Tuning a nanobody against a mycobacterial VOC domain protein

The starting design was a nanobody modelled against a loop and the adjoining strands of a VOC domain-containing protein from Mycobacteriaceae.

Target sequence: MAIELLAPNVEIGLVTTNLKPMVEFYENFLGLPFQGDLDFPGGTMRRYGLGSNVLKLVTLDEPPAAGAVAGGGPAAAGIRYFTIVVANVTATAEQVKAAGYDVAQELAEFAPVPGMGWMFVADPDGNWVELVGPLG

Starting nanobody: DVQLVESGGGLVQAGGSLGLSCAASGTSIINEPMGWYRQAPGKQREMVATSMYDVFANYADSAKGRFTISRDNAKNTVYLQMNSLKPEDTAVYYCNYIIKGPTGGYREYWGQGTQVTVSS

Co-folded model of the target and the binder:
């Protein structure tokens, strides 16, 4: 018997010790709508909307013993990436490079769906974000 | 296991219309690439229309303005509405479902096809 879901959404928490560059990436570069800063016992979270989903940048009063594991799926098991669908991935790829962010996987056309492209960018902590969308 | 079942094919007069359906099971079509392809006798299979994320559609030049791909996620079904049909549209029409992996590799699943015949 499966769990009954209340709503069709997910919330993702990124714990970071590198908040300022992470805010520059998710809020300023990706343009995710800022929803608020919330304090909790043990830390703070900065929340961003993505439709009905929420991305949280979480800072802990006591930093975790280990940092993020870079390199996406090839490097380690676990949650290795997530996907953001963009309106023009060709233009987005140019913006990624102009901003100096790490292109983890260069833009390529997804051959079975002509006109759609995909790429990976690494955020400042090395987490992989897949950017998918029309090539323009 | 992923299964795709096409239906709605048949015989139609030139200038007529026909709607095809492709019911998917064993997977969800939500956000995933789906497409319609066709194969006329003696010819290679060719793309007719593809759809992804409910908002992206791409059409072969021969289909633009006449055919419309759409989907109903609740029914797990993709459709191809074909208008202004021509004898050149005569073919077996196949539905496909595509899964992309994080490294660019992909796998395609195909239905068994439905025959569309357009008489002159």
């Amino acid at each position: 018997m499966a769990i009954e879901l209340l709503a069709p959404n997910v919330e993702i928490g990124l714990v970071t010790t590198n908040l300022k560059p992470m805010v520059e990436f998710y809020e300023n570069f990706l343009g995710l709508p800022f929803q608020g800063d919330l304090d909790f016992p043990g830390g703070t979270m900065r929340r961003y909307g993505l439709g009905s989903n929420v991305l949280k940048l979480v800072t802990l009063d006591e930093p975790p013993a280990a940092g993020a594991v870079a390199g996406g799926g090839p490097a380690a098991a676990g949650i290795r990436y997530f996907t953001i669908v963009v309106a023009n991935v060709t233009a987005t790829a140019e913006q990624v490079k102009a901003a100096g962010y790490d292109v983890a996987q260069e833009l390529a056309e997804f051959a079975p769906v002509p006109g759609m492209g995909w790429m990976f960018v690494a955020d400042p902590d090395g987490n992989w974000v897949e950017l998918v969308g029309p090539l323009g | 296991d992923v299964q795709l079942v096409e239906s709605g094919g048949g015989l139609v007069q030139a200038g007529g219309s026909l709607g095809l359906s492709c019911a998917a099971s064993g997977t969800s079509i939500i956000n995933e690439p789906m497409g319609w392809y066709r194969q006329a006798p003696g010819k290679q299979r060719e793309m007719v229309a593809t759809s992804m994320y409910d908002v992206f559609a791409n059409y072969a030049d021969s289909a633009k303005g006449r055919f419309t791909i759409s989907r109903d996620n609740a029914k797990n079904t993709v459709y191809l509405q074909m208008n202004s049909l021509k004898p050149e549209d005569t073919a077996v029409y196949y539905c496909n479902y595509i899964i992309k992996g994080p490294t660019g590799g992909y796998r395609e699943y195909w239905g068994q096809g439905t025959q569309v015949t357009v008489s002159s």

Numbering is sequential along each chain and follows no antibody scheme. In CDR1, P33 rested on target V113. In CDR2, M52 met target M116, Y53 lay against V85, M116 and V132, F56 covered V113, G115, M116 and P134, and N58 hydrogen-bonded to the P114 backbone. In CDR3, I98 and Y106 shared target F110 and P112, P102 met Y81, and K100 lay along F110 and W118 while forming a salt bridge with E130. All structures and binding effects here were computed, and none was tested experimentally.

1. Under I98L/Y106R, predicted affinity for the target went down. Both original side chains had leaned on target F110 and P112, but the mutant could not be placed reliably, so its contacts offered no explanation. The starting design remained the running best.

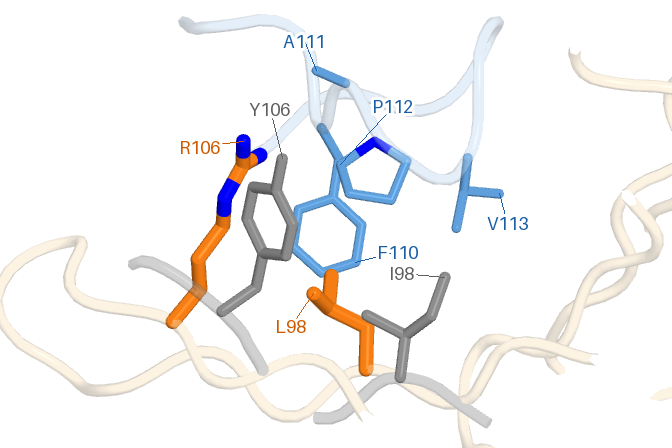
I98L/Y106R, with old side chains in gray, new ones in orange, and target F110, A111, P112 and V113 in blue. Here and below, any dashes link polar atoms that lie close in one sampled model; only those that persist from model to model count as bonds in the text.

2. The predicted outcome of F56W/T103R was improved engagement of the target. Tryptophan covered the same patch as phenylalanine with a broader ring. Where threonine had grazed target W118, arginine reached across Q105, W118 and F120, while binder K100 shifted from W118 to V132. Either larger side chain could have helped by burying more surface, and both were carried forward.

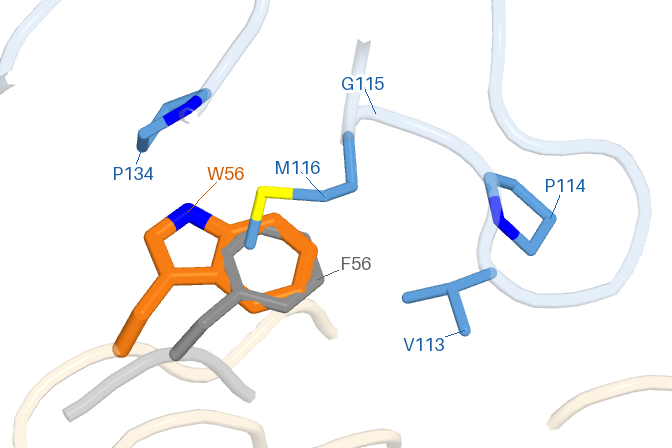
F56W beside target V113, P114, G115, M116 and P134.

3. Modelling of Y53A/P102N indicated impaired binding. Alanine lost the tyrosine's hold on target V85, M116 and V132, whereas asparagine still met target Y81. The uncovered hydrophobic patch was the likelier cause, although the replacements were not separated.

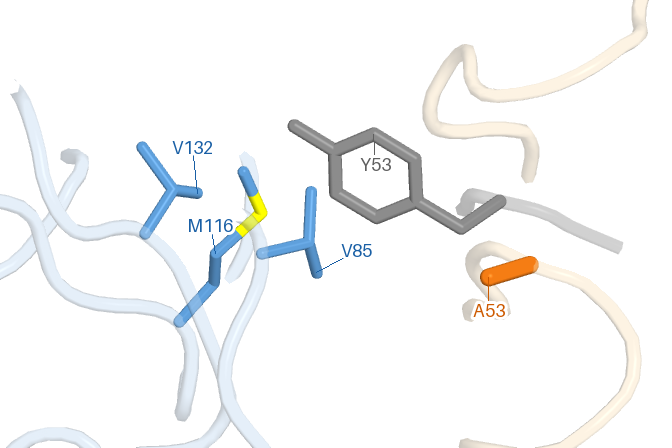
Y53A with target V85, M116 and V132.

4. With P102A/Y106R, computed binding went down. Alanine only brushed target Y81, where proline had packed, and binder Y53 slipped off target M116 and V132. Arginine still lay on target F110 and P112, but a flexible, charged chain may have matched those rings less well than tyrosine.

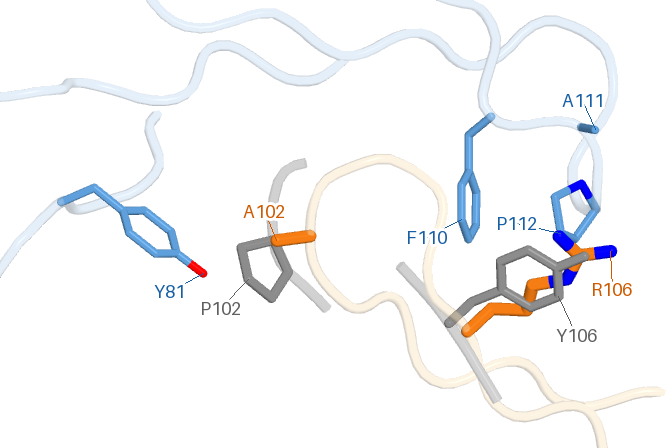
P102A/Y106R with target Y81, F110, A111 and P112.

5. The P102A/Y106D mutant looked, in the model, like a far worse binder than the running best. Contact with target Y81 faded again, and although aspartate stayed against F110 and P112, binder I98, K100 and R103 lost target F110, V132 and W118, respectively. Only position 106 differed from the previous mutant, suggesting that a short carboxylate, costly to strip of water, suited this nonpolar surface even less than arginine.

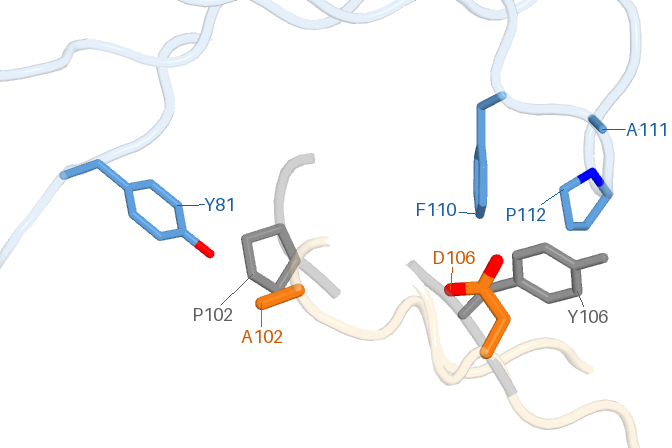
P102A/Y106D with target Y81, F110, A111 and P112.

6. Under I98V/G105S, expected affinity went up. The smaller valine kept target F110 and P112, and serine, like glycine, only skimmed F110. Binder E108 gained target P112, while R103 stopped packing against target Q105. Trimming position 98 may have let the target loop settle closer, though serine could also have steadied CDR3. This became the running best.

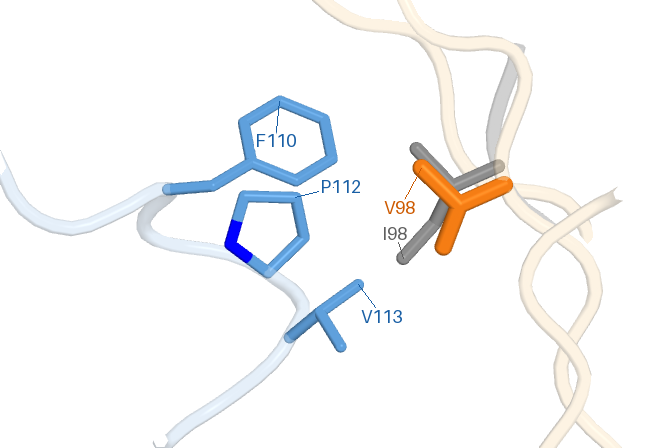
I98V beside target F110, P112 and V113.

7. The computed outcome of V98I/R103T, which restored two starting residues, was a loss in engagement. Threonine barely reached target W118, giving up arginine's hydrogen bond to Q105 and its packing on W118 and F120. Isoleucine kept valine's partners, but binder E108 left target P112. Either reversal could have contributed.

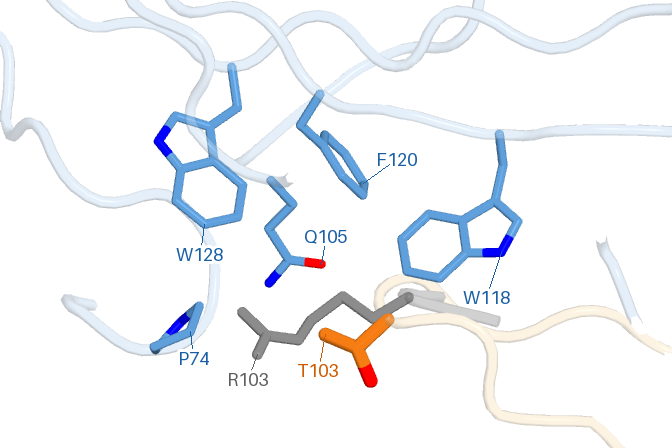
R103T among target P74, Q105, W118, F120 and W128.

8. For Y53I/S105K, the model gave impaired binding. Isoleucine made no stable contact where tyrosine had met target V85 and V132, and binder W56 lost target V113 and M116. Lysine, like serine, stayed at the fringe of target F110. As with alanine, position 53 seemed to need more reach than the replacement offered.

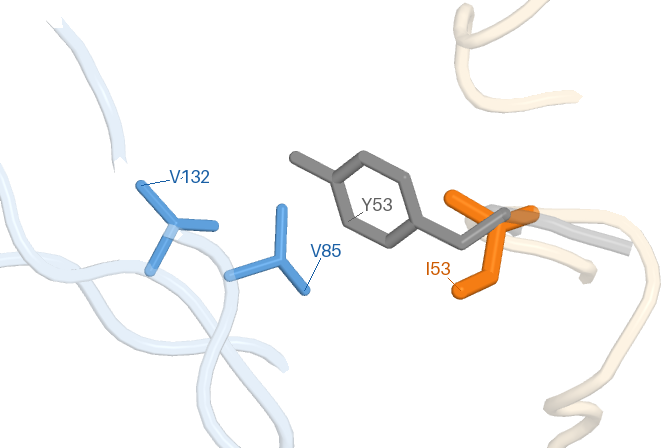
Y53I with target V85 and V132.

9. With E32Q/I99L, predicted binding went up. Neither position touched the target consistently before or after, although binder R103 regained its packing on target Q105. The contacts explained little; removing a negative charge or adjusting the binder's loops might have helped indirectly. Both replacements joined the running best.

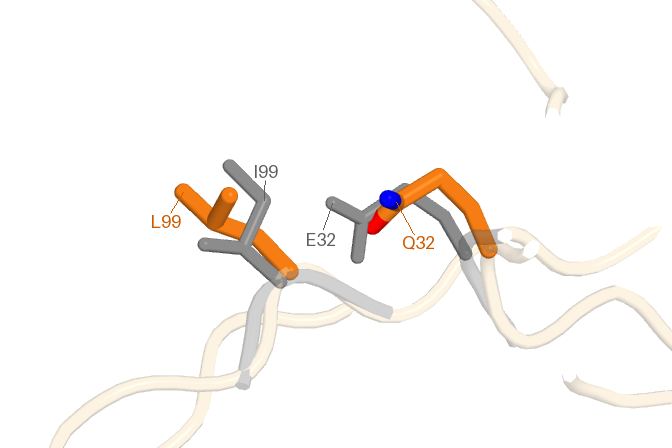
E32Q/I99L, with no target residue near enough to draw.

10. The W56M/S105L mutant was predicted to be a far worse binder than the running best. Methionine kept only target P134, leaving V113, G115 and M116, and leucine hardly touched target F110, just like serine. A narrow, flexible chain probably could not span the patch as the flat indole had.

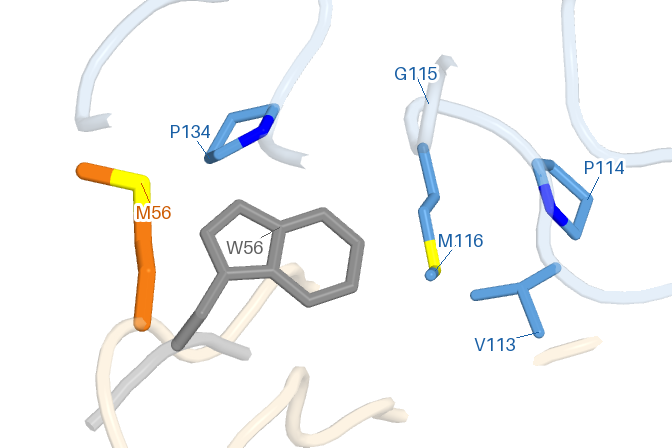
W56M beside target V113, P114, G115, M116 and P134.

11. Under T50P/Y106R, modelled affinity fell sharply. Threonine had grazed target V113 and P114, and tyrosine had covered F110 and P112, but no dependable arrangement emerged for the mutant. Proline, lacking a backbone amide hydrogen, might have disturbed the base of CDR2 on top of the loss of the aromatic ring.

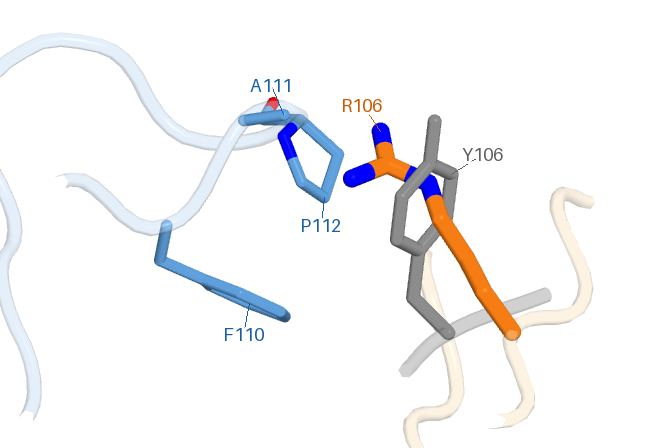
Y106R, with the mutant laid onto the earlier design's pose, beside target F110, A111 and P112.

12. The predicted outcome of T50R/G104Y was a large loss in engagement. Both positions had been marginal, yet arginine now met target V113 and hydrogen-bonded to the P112 backbone, while tyrosine met target Q105, A108 and W118 and bonded to the target's E106 backbone. Binder R103 lost target W118. These contacts did not readily explain the loss, though crowding or burial of the new charge may have outweighed the gains.

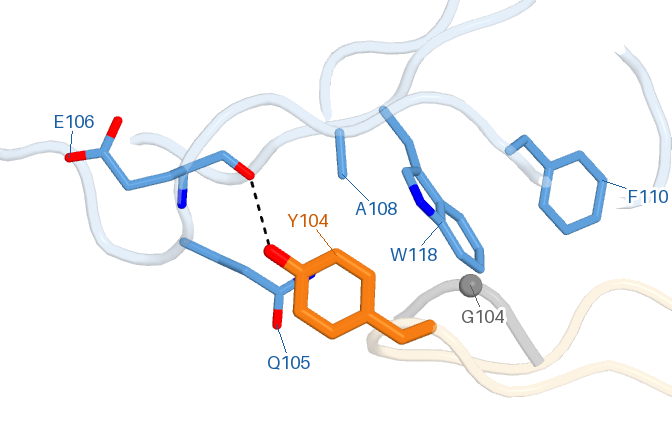
G104Y among target Q105, E106, A108, F110 and W118.

13. Modelling of P33M/W56I indicated severely impaired binding. Methionine added target F110 to proline's V113 contact, but isoleucine retained only P134 of the tryptophan's patch. The resemblance to W56M pointed toward position 56, although losing proline's rigidity could also have mattered.

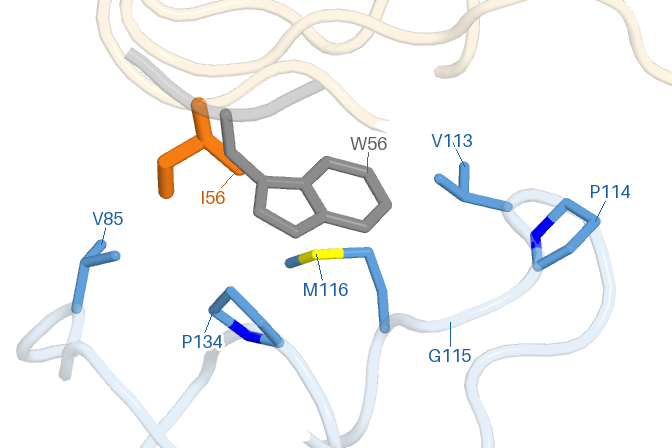
W56I with target V85, V113, P114, G115, M116 and P134.

14. With Y53I/V98M, computed binding dropped steeply. Isoleucine merely brushed target V85 and lost M116 and V132, while methionine kept target P112 but lost F110. Binder W56 and E108 also came off target M116 and P112, respectively. Loosening CDR2 and CDR3 together plausibly accounted for the size of the drop.

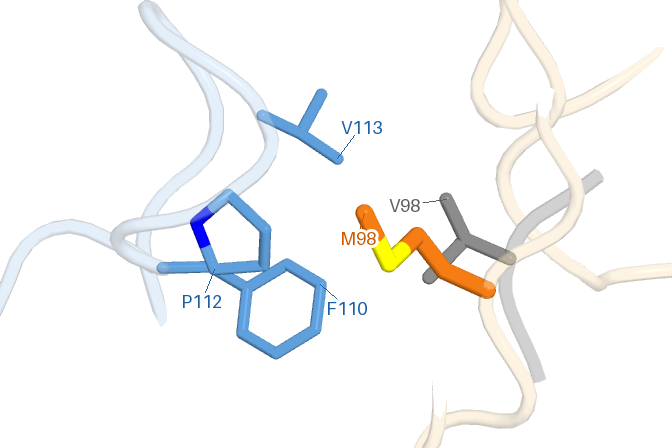
V98M beside target F110, P112 and V113.

15. The W56L/G104L mutant looked, by prediction, like a far worse binder than the running best. It had no trustworthy placement, leaving the cause uncertain. It removed the broad ring from target V113, G115, M116 and P134, and added bulk where glycine had just skimmed target F110 and W118.

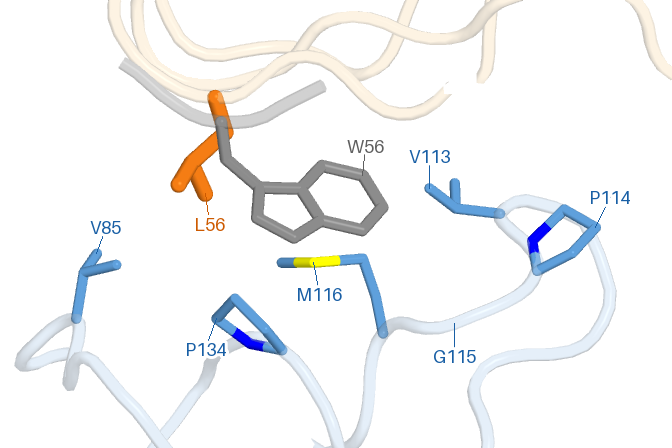
W56L with target V85, V113, P114, G115, M116 and P134.

The best design overall was mutant 9, carrying E32Q/F56W/I98V/I99L/T103R/G105S. It was predicted to bind far better than the start, and its confidently modelled interface also included a hydrogen bond from framework Y37 to the backbone of target P112.

Final nanobody: DVQLVESGGGLVQAGGSLGLSCAASGTSIINQPMGWYRQAPGKQREMVATSMYDVWANYADSAKGRFTISRDNAKNTVYLQMNSLKPEDTAVYYCNYVLKGPRGSYREYWGQGTQVTVSS

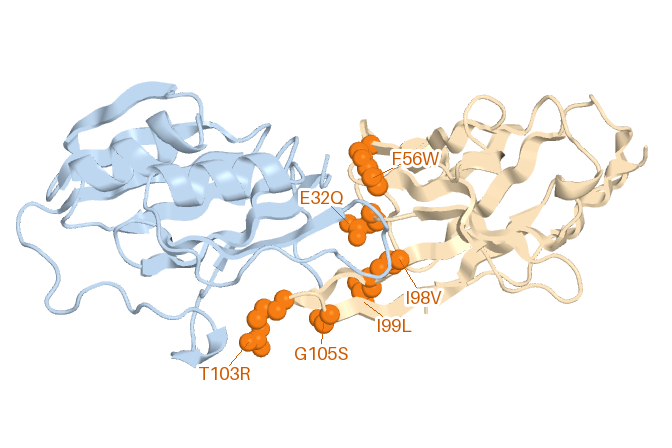
The final complex, with the target in pale blue, the binder in pale orange and side chains changed from the start as orange spheres.

The predictions favored a binder that covered the target's nonpolar F110 to M116 loop and nearby strands with aromatic rings: tryptophan at 56 across V113, G115, M116 and P134, tyrosine at 53 on V85, M116 and V132, and tyrosine at 106 on F110 and P112. The better designs also came to carry a compact valine at 98 and a long arginine at 103 reaching target Q105, W118 and F120, while keeping binder P102, the N58 hydrogen bond and the K100 salt bridge. Because replacements came in pairs, most individual preferences remained inferences. The models argued against small or aliphatic residues at binder 53, nonaromatic ones at 56, charge at 106 (especially aspartate), proline or arginine at 50, and bulk at 104.